# An antibody Fv against a Nocardiaceae colicin D immunity protein domain

Target, a colicin D immunity protein domain-containing protein (possibly a single domain of it): MTKHQISVEAMLSQYRELIEAFVQEEISADDFETNFIRIFTNDKSQMPGSEFIILENLFFDVGDYVSDPVLRDSPEDLSGEQLRERAAVTYSKLFGLE

Starting Fv: VH: QVQLQQSDAELVKPGASVKISCKASGYRLRKKAMHWVKQKPEQGLEWIGYIDLKFGVAKYNEKFKGKATLTADKSSSTAYMQLNSLTSEDSAVYFCKMHKPKYWGQGTTLTVSS VL: DIVMTQSQKFMSTSLGNRVSVTCKASQNIDEVVAWFQQKPGQSPKTLIYSASKRYSGVPDRFTGSGSGTDFTLTINNVQSEDLAEYFCQQGYLGRWTFGGGTKLEIK

The site spanned a helical face of the target, including E33, I37, I53, E56, N57, F59, F60, G63, D64 and K93, and the acidic loop from D73 to D77. Numbering runs sequentially along each chain, not by an antibody convention. Nothing was measured at the bench: all structures and effects on binding were model predictions. The starting Fv, which could not be placed reliably on the target, was the first working design.

## Mutant 1

Heavy R28Y/V57L left computed binding essentially unchanged and was not kept. The placement stayed uncertain, so no contacts could be assigned to these CDR-H1 and CDR-H2 positions.

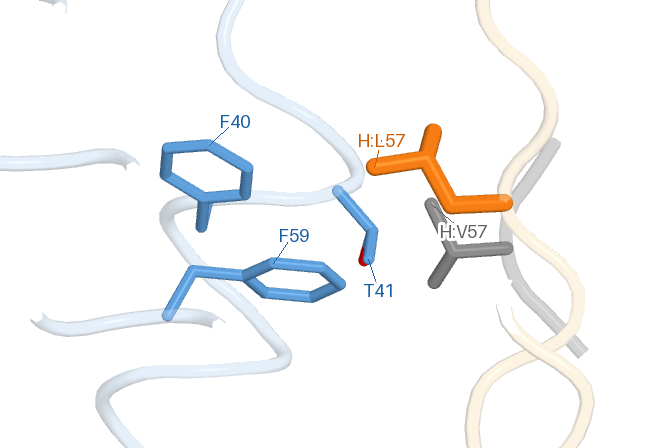
Heavy V57L with target F40, T41 and F59, showing the old side chain in gray, the new in orange and target residues in blue. Throughout, dashed lines are the polar contacts of just the one model drawn; only those that persist from model to model count as bonds in the text.

## Mutant 2

Heavy K31F/F55L with light D30P/L93F ranked lower and was dropped. Neither complex was defined well enough to say why.

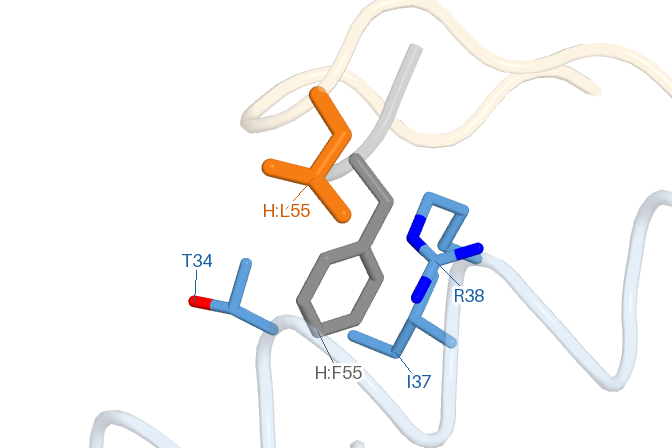
Heavy F55L with target T34, I37 and R38, the old binder overlaid on the new pose.

## Mutant 3

Heavy F55Y with light G94P was expected to enhance affinity, and became the working design. A defined interface emerged. In CDR-H2, heavy Y55 lay against target I37 and F59 and hydrogen-bonded to E33, using the hydroxyl that phenylalanine lacks. In CDR-L3, light P94 rested on target E56 and F60 and may have stiffened its loop. Either replacement could have mattered.

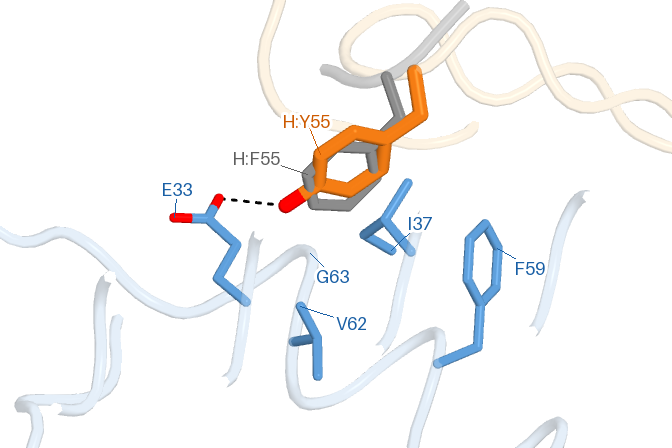
Heavy F55Y with target E33, I37, F59, V62 and G63.

## Mutant 4

With heavy Y50N/K54R and light Y55H/P94Y, computed binding went down sharply, and the mutant was discarded. No dependable complex remained. Heavy Y50 had hydrogen-bonded to target E56 and, like light P94, leaned on F60, while heavy K54 had formed a salt bridge with E33. Disturbing these three together was probably costly; light Y55 had made no lasting contact.

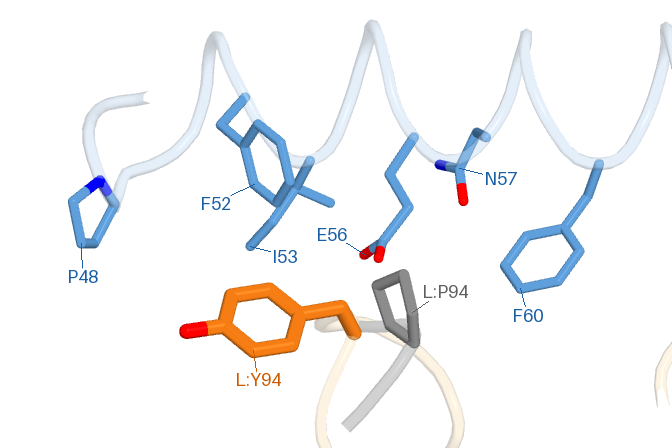
Light P94Y with target I53, E56, N57 and F60, the mutant overlaid on the earlier pose.

## Mutant 5

Heavy K32S/Y55Q with light Y92H/L93I ranked lower and was set aside. The placement again became uncertain. Serine could not reproduce the salt bridge from heavy K32 to target D64, and glutamine offered no ring to cover I37 and F59. The two light positions had contributed only a glancing contact with target N57 and a nonpolar one with I53.

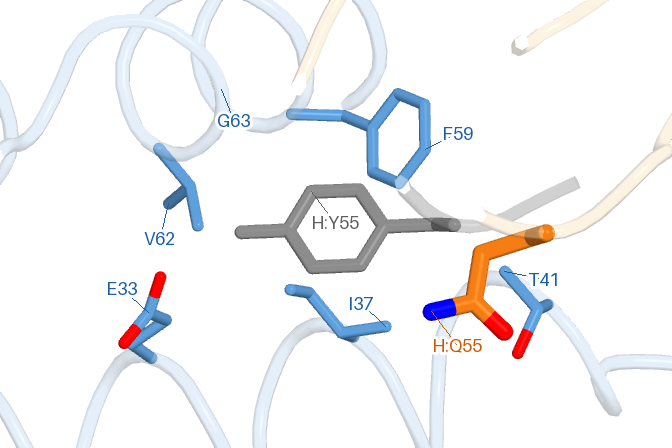
Heavy Y55Q with target E33, I37 and F59.

## Mutant 6

Heavy K31S/D52R/P101L with light Y92L was expected to reduce affinity greatly, and was rejected. It could not be positioned reliably. Of the original residues, only heavy D52 had made substantial contact, against target F59. A long, charged arginine may have fitted poorly there, though it was not tested alone.

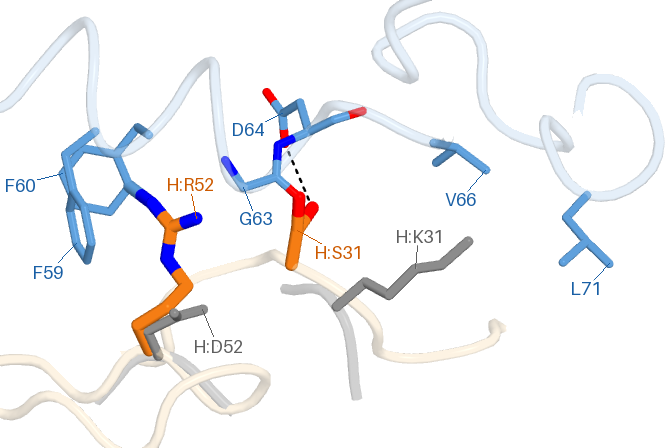
Heavy D52R/K31S with target F59, G63, D64 and V66.

## Mutant 7

Computed binding went down for heavy D52L/Y55L/V57A, which was not retained. All three original CDR-H2 residues had touched target F59. Leucine at heavy 55 could not hydrogen-bond to target E33, and alanine at 57 offered less surface to T41 and F59, which may explain why no clear binding mode survived.

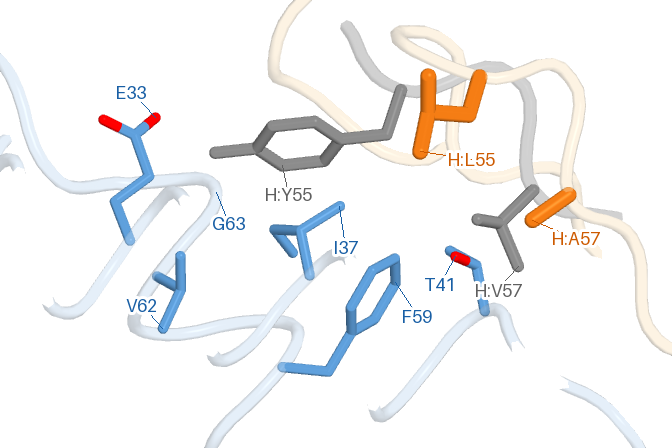
Heavy Y55L/V57A with target E33, I37, T41 and F59, the mutant overlaid on the earlier pose.

## Mutant 8

Light V32K/L93A/W96Y ranked much higher and became the working design. The local contacts did not explain this: light A93 touched target I53 as leucine had, and light 32 and 96 made no stable contact before or after. The effect may have been indirect. Heavy K31 gained a salt bridge to target D73 and heavy Y55 gained contact with V62, including a backbone hydrogen bond, although heavy R28 lost its bridge to D77.

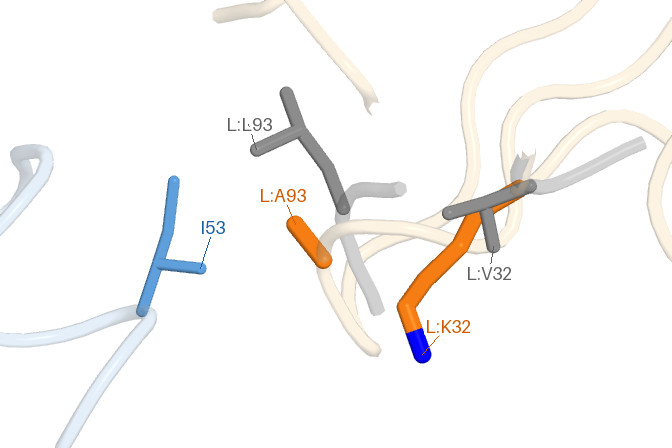
Light L93A/V32K with target I53.

## Mutant 9

For heavy Y27F/Y50Q with light R95Y, computed binding went down steeply, so the working design stood. The Fv moved, and all three positions lost hold of the target. Heavy 27 gave up a hydrogen bond to target E76, heavy 50 its hydrogen bond to E56 and contact with F60, and light 95 a salt bridge to E56. Stripping two partners from one carboxylate was a plausible cause.

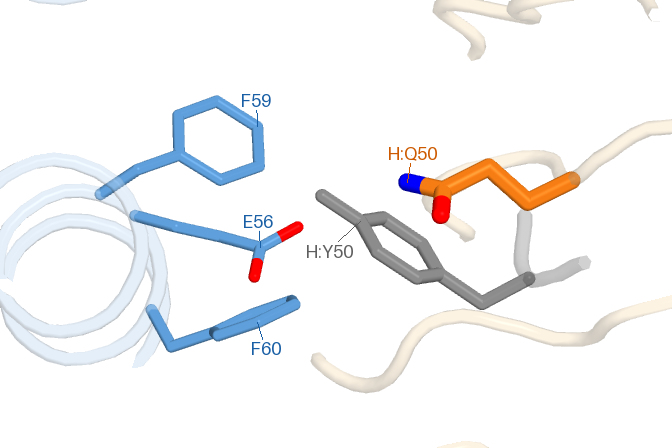
Heavy Y50Q with target E56, F59 and F60.

## Mutant 10

Heavy D52F/K100N with light I29V/E31D was expected to enhance affinity, and was carried forward. The Fv settled differently, with heavy F52 covering target G63 as well as F59; the missing side chain of glycine presumably left room for a ring. In CDR-H3, heavy 100 traded a salt bridge to target D64 for hydrogen bonds to D64, D77 and the E76 backbone. Heavy K32 switched from target D64 to D77, and heavy K59 gained a bridge to E56. Neither light replacement made direct contact, and the credit could not be divided.

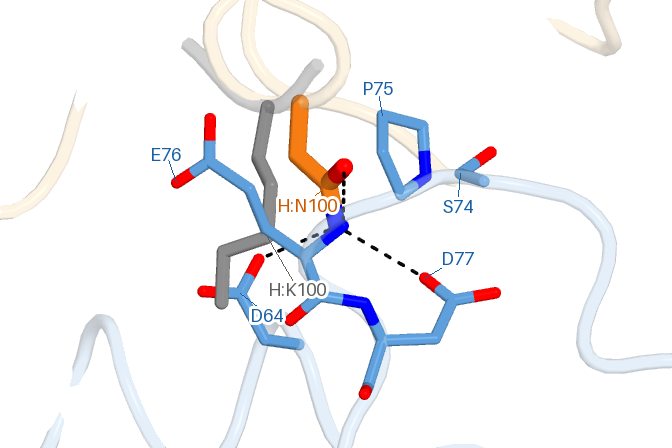
Heavy K100N with target D64, E76 and D77, the old binder overlaid on the new pose.

## Mutant 11

Heavy R28D/L53P/A58I with light D30E ranked higher and took over as the working design. Light 30, in CDR-L1, kept its salt bridge to target K93, and the three heavy positions stayed out of contact. Light K32 no longer sat close to the like-charged target R86, which may have helped, but the contacts otherwise gave little explanation.

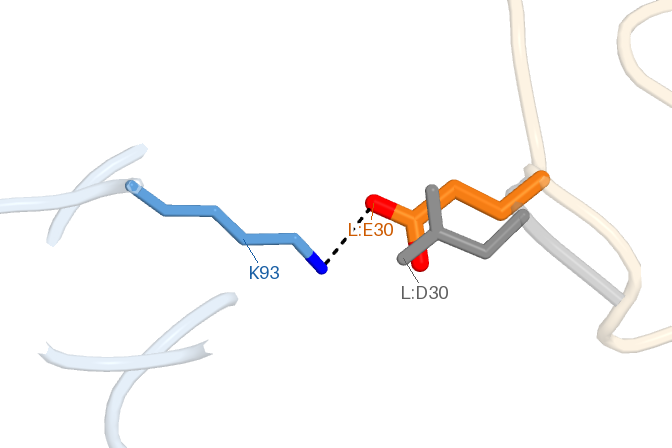
Light D30E with target K93.

## Mutant 12

Heavy Y27N/Y50M/F52I/N100L was expected to reduce affinity substantially, and was abandoned. The Fv shifted. Heavy M50 still met target F60 but lost F59 and the E56 hydrogen bond, and heavy I52 no longer reached G63. Heavy L100, lacking a polar side chain, shed all three hydrogen bonds and only grazed target E76. Heavy D28 also came near target D73, a likely repulsion.

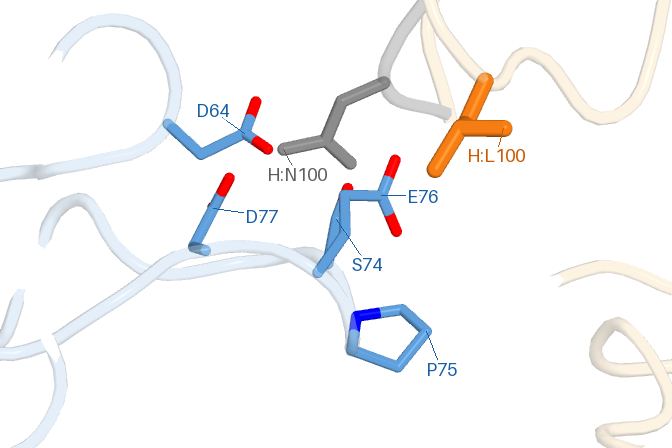
Heavy N100L with target D64, E76 and D77.

## Mutant 13

Heavy Y55H with light Y49R ranked far lower and was not adopted. Histidine kept contact with target I37 and F59 but lost G63 and the E33 hydrogen bond, probably because it is shorter than tyrosine. The framework residue light R49 touched target P75 and E76 without forming a salt bridge. Heavy K32 and N100 each lost a hydrogen bond to that loop, so either replacement could have been responsible.

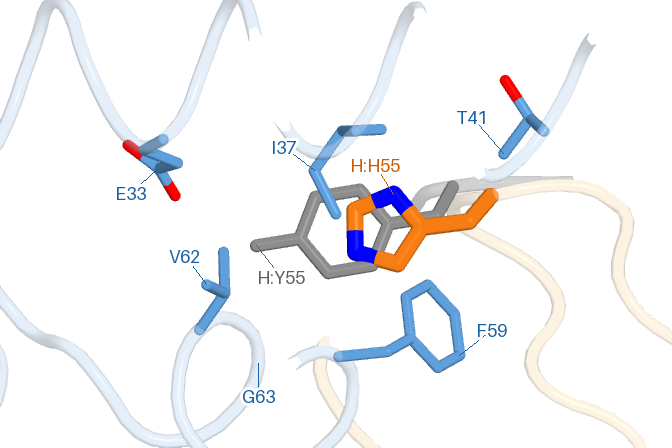
Heavy Y55H with target E33, I37, F59 and G63.

## Mutant 14

Computed binding went down with heavy G56D/N100R and light D31N/V33L, leaving the working design in place. Only heavy 100 touched the target. Arginine formed a salt bridge to target D64, but gave up the hydrogen bonds to D77 and the E76 backbone and approached the positive R86. Like the earlier lysine, it seemed too long to make asparagine's close network.

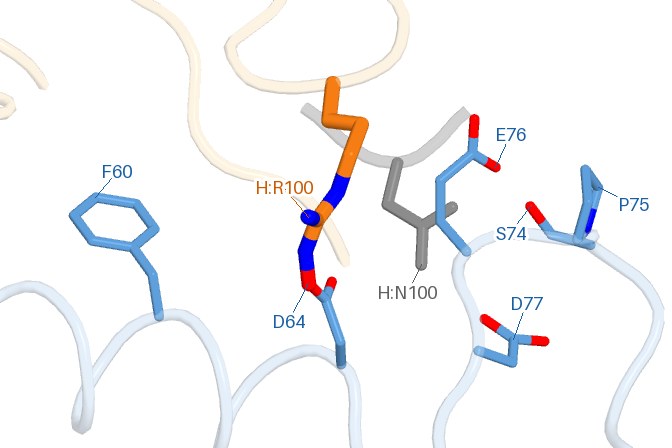
Heavy N100R with target D64, E76 and D77.

## Mutant 15

Heavy N100R/K102G with light V33L/K53N ranked much lower and was dropped. Heavy R100 again exchanged the hydrogen-bond network for a bridge to target D64, and glycine at heavy 102 removed a salt bridge to E76. Neither light position made contact. The larger fall than in mutant 14 suggested a role for heavy K102, though other replacements also differed.

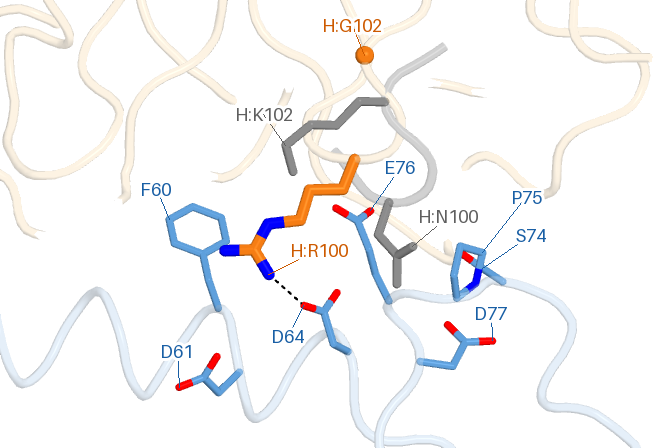
Heavy N100R/K102G with target D64, E76 and D77.

## The resulting design

Mutant 11 was the best overall, ranking far above the start with a confidently modelled interface. It carried heavy R28D/D52F/L53P/F55Y/A58I/K100N and light I29V/D30E/E31D/V32K/L93A/G94P/W96Y.

Final Fv: VH: QVQLQQSDAELVKPGASVKISCKASGYDLRKKAMHWVKQKPEQGLEWIGYIFPKYGVIKYNEKFKGKATLTADKSSSTAYMQLNSLTSEDSAVYFCKMHNPKYWGQGTTLTVSS VL: DIVMTQSQKFMSTSLGNRVSVTCKASQNVEDKVAWFQQKPGQSPKTLIYSASKRYSGVPDRFTGSGSGTDFTLTINNVQSEDLAEYFCQQGYAPRYTFGGGTKLEIK

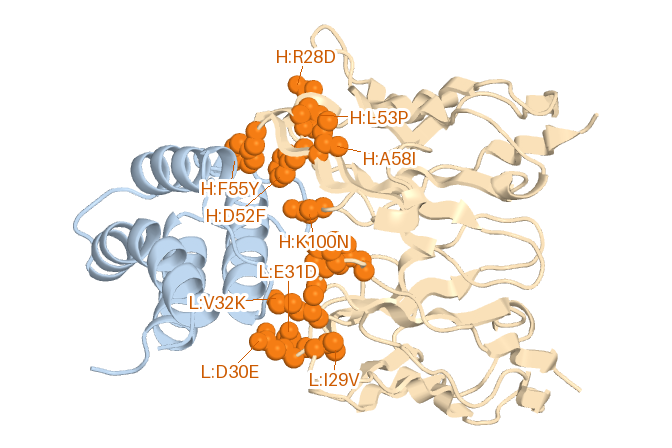
The final complex, with the target pale blue, the binder pale orange and side chains that differ from the start as orange spheres.

## What the target wants

Every mutant combined replacements, so these preferences remain inferences. On the helical face, the predictions favored aromatics around target F59: heavy Y50, F52 and Y55, with the tyrosines also hydrogen-bonding to E56 and E33. Heavy V57 and H99 added contact with target F59 and F60, and heavy K54 paired with E33.

Around the acidic loop, they favored a short, neutral hydrogen-bonding residue, heavy N100, alongside heavy K32 and K102 for target D77 and E76. Heavy P101 and light Y49 and Y55 covered target P75 and E76. Elsewhere, light Y92 and a small A93 met target I53, and an acid at light 30 paired with K93.

The predictions argued against replacing the CDR-H2 aromatics with aliphatic or shorter polar residues, putting leucine or a long cation at heavy 100, and removing the partners of target E33, E56 and E76.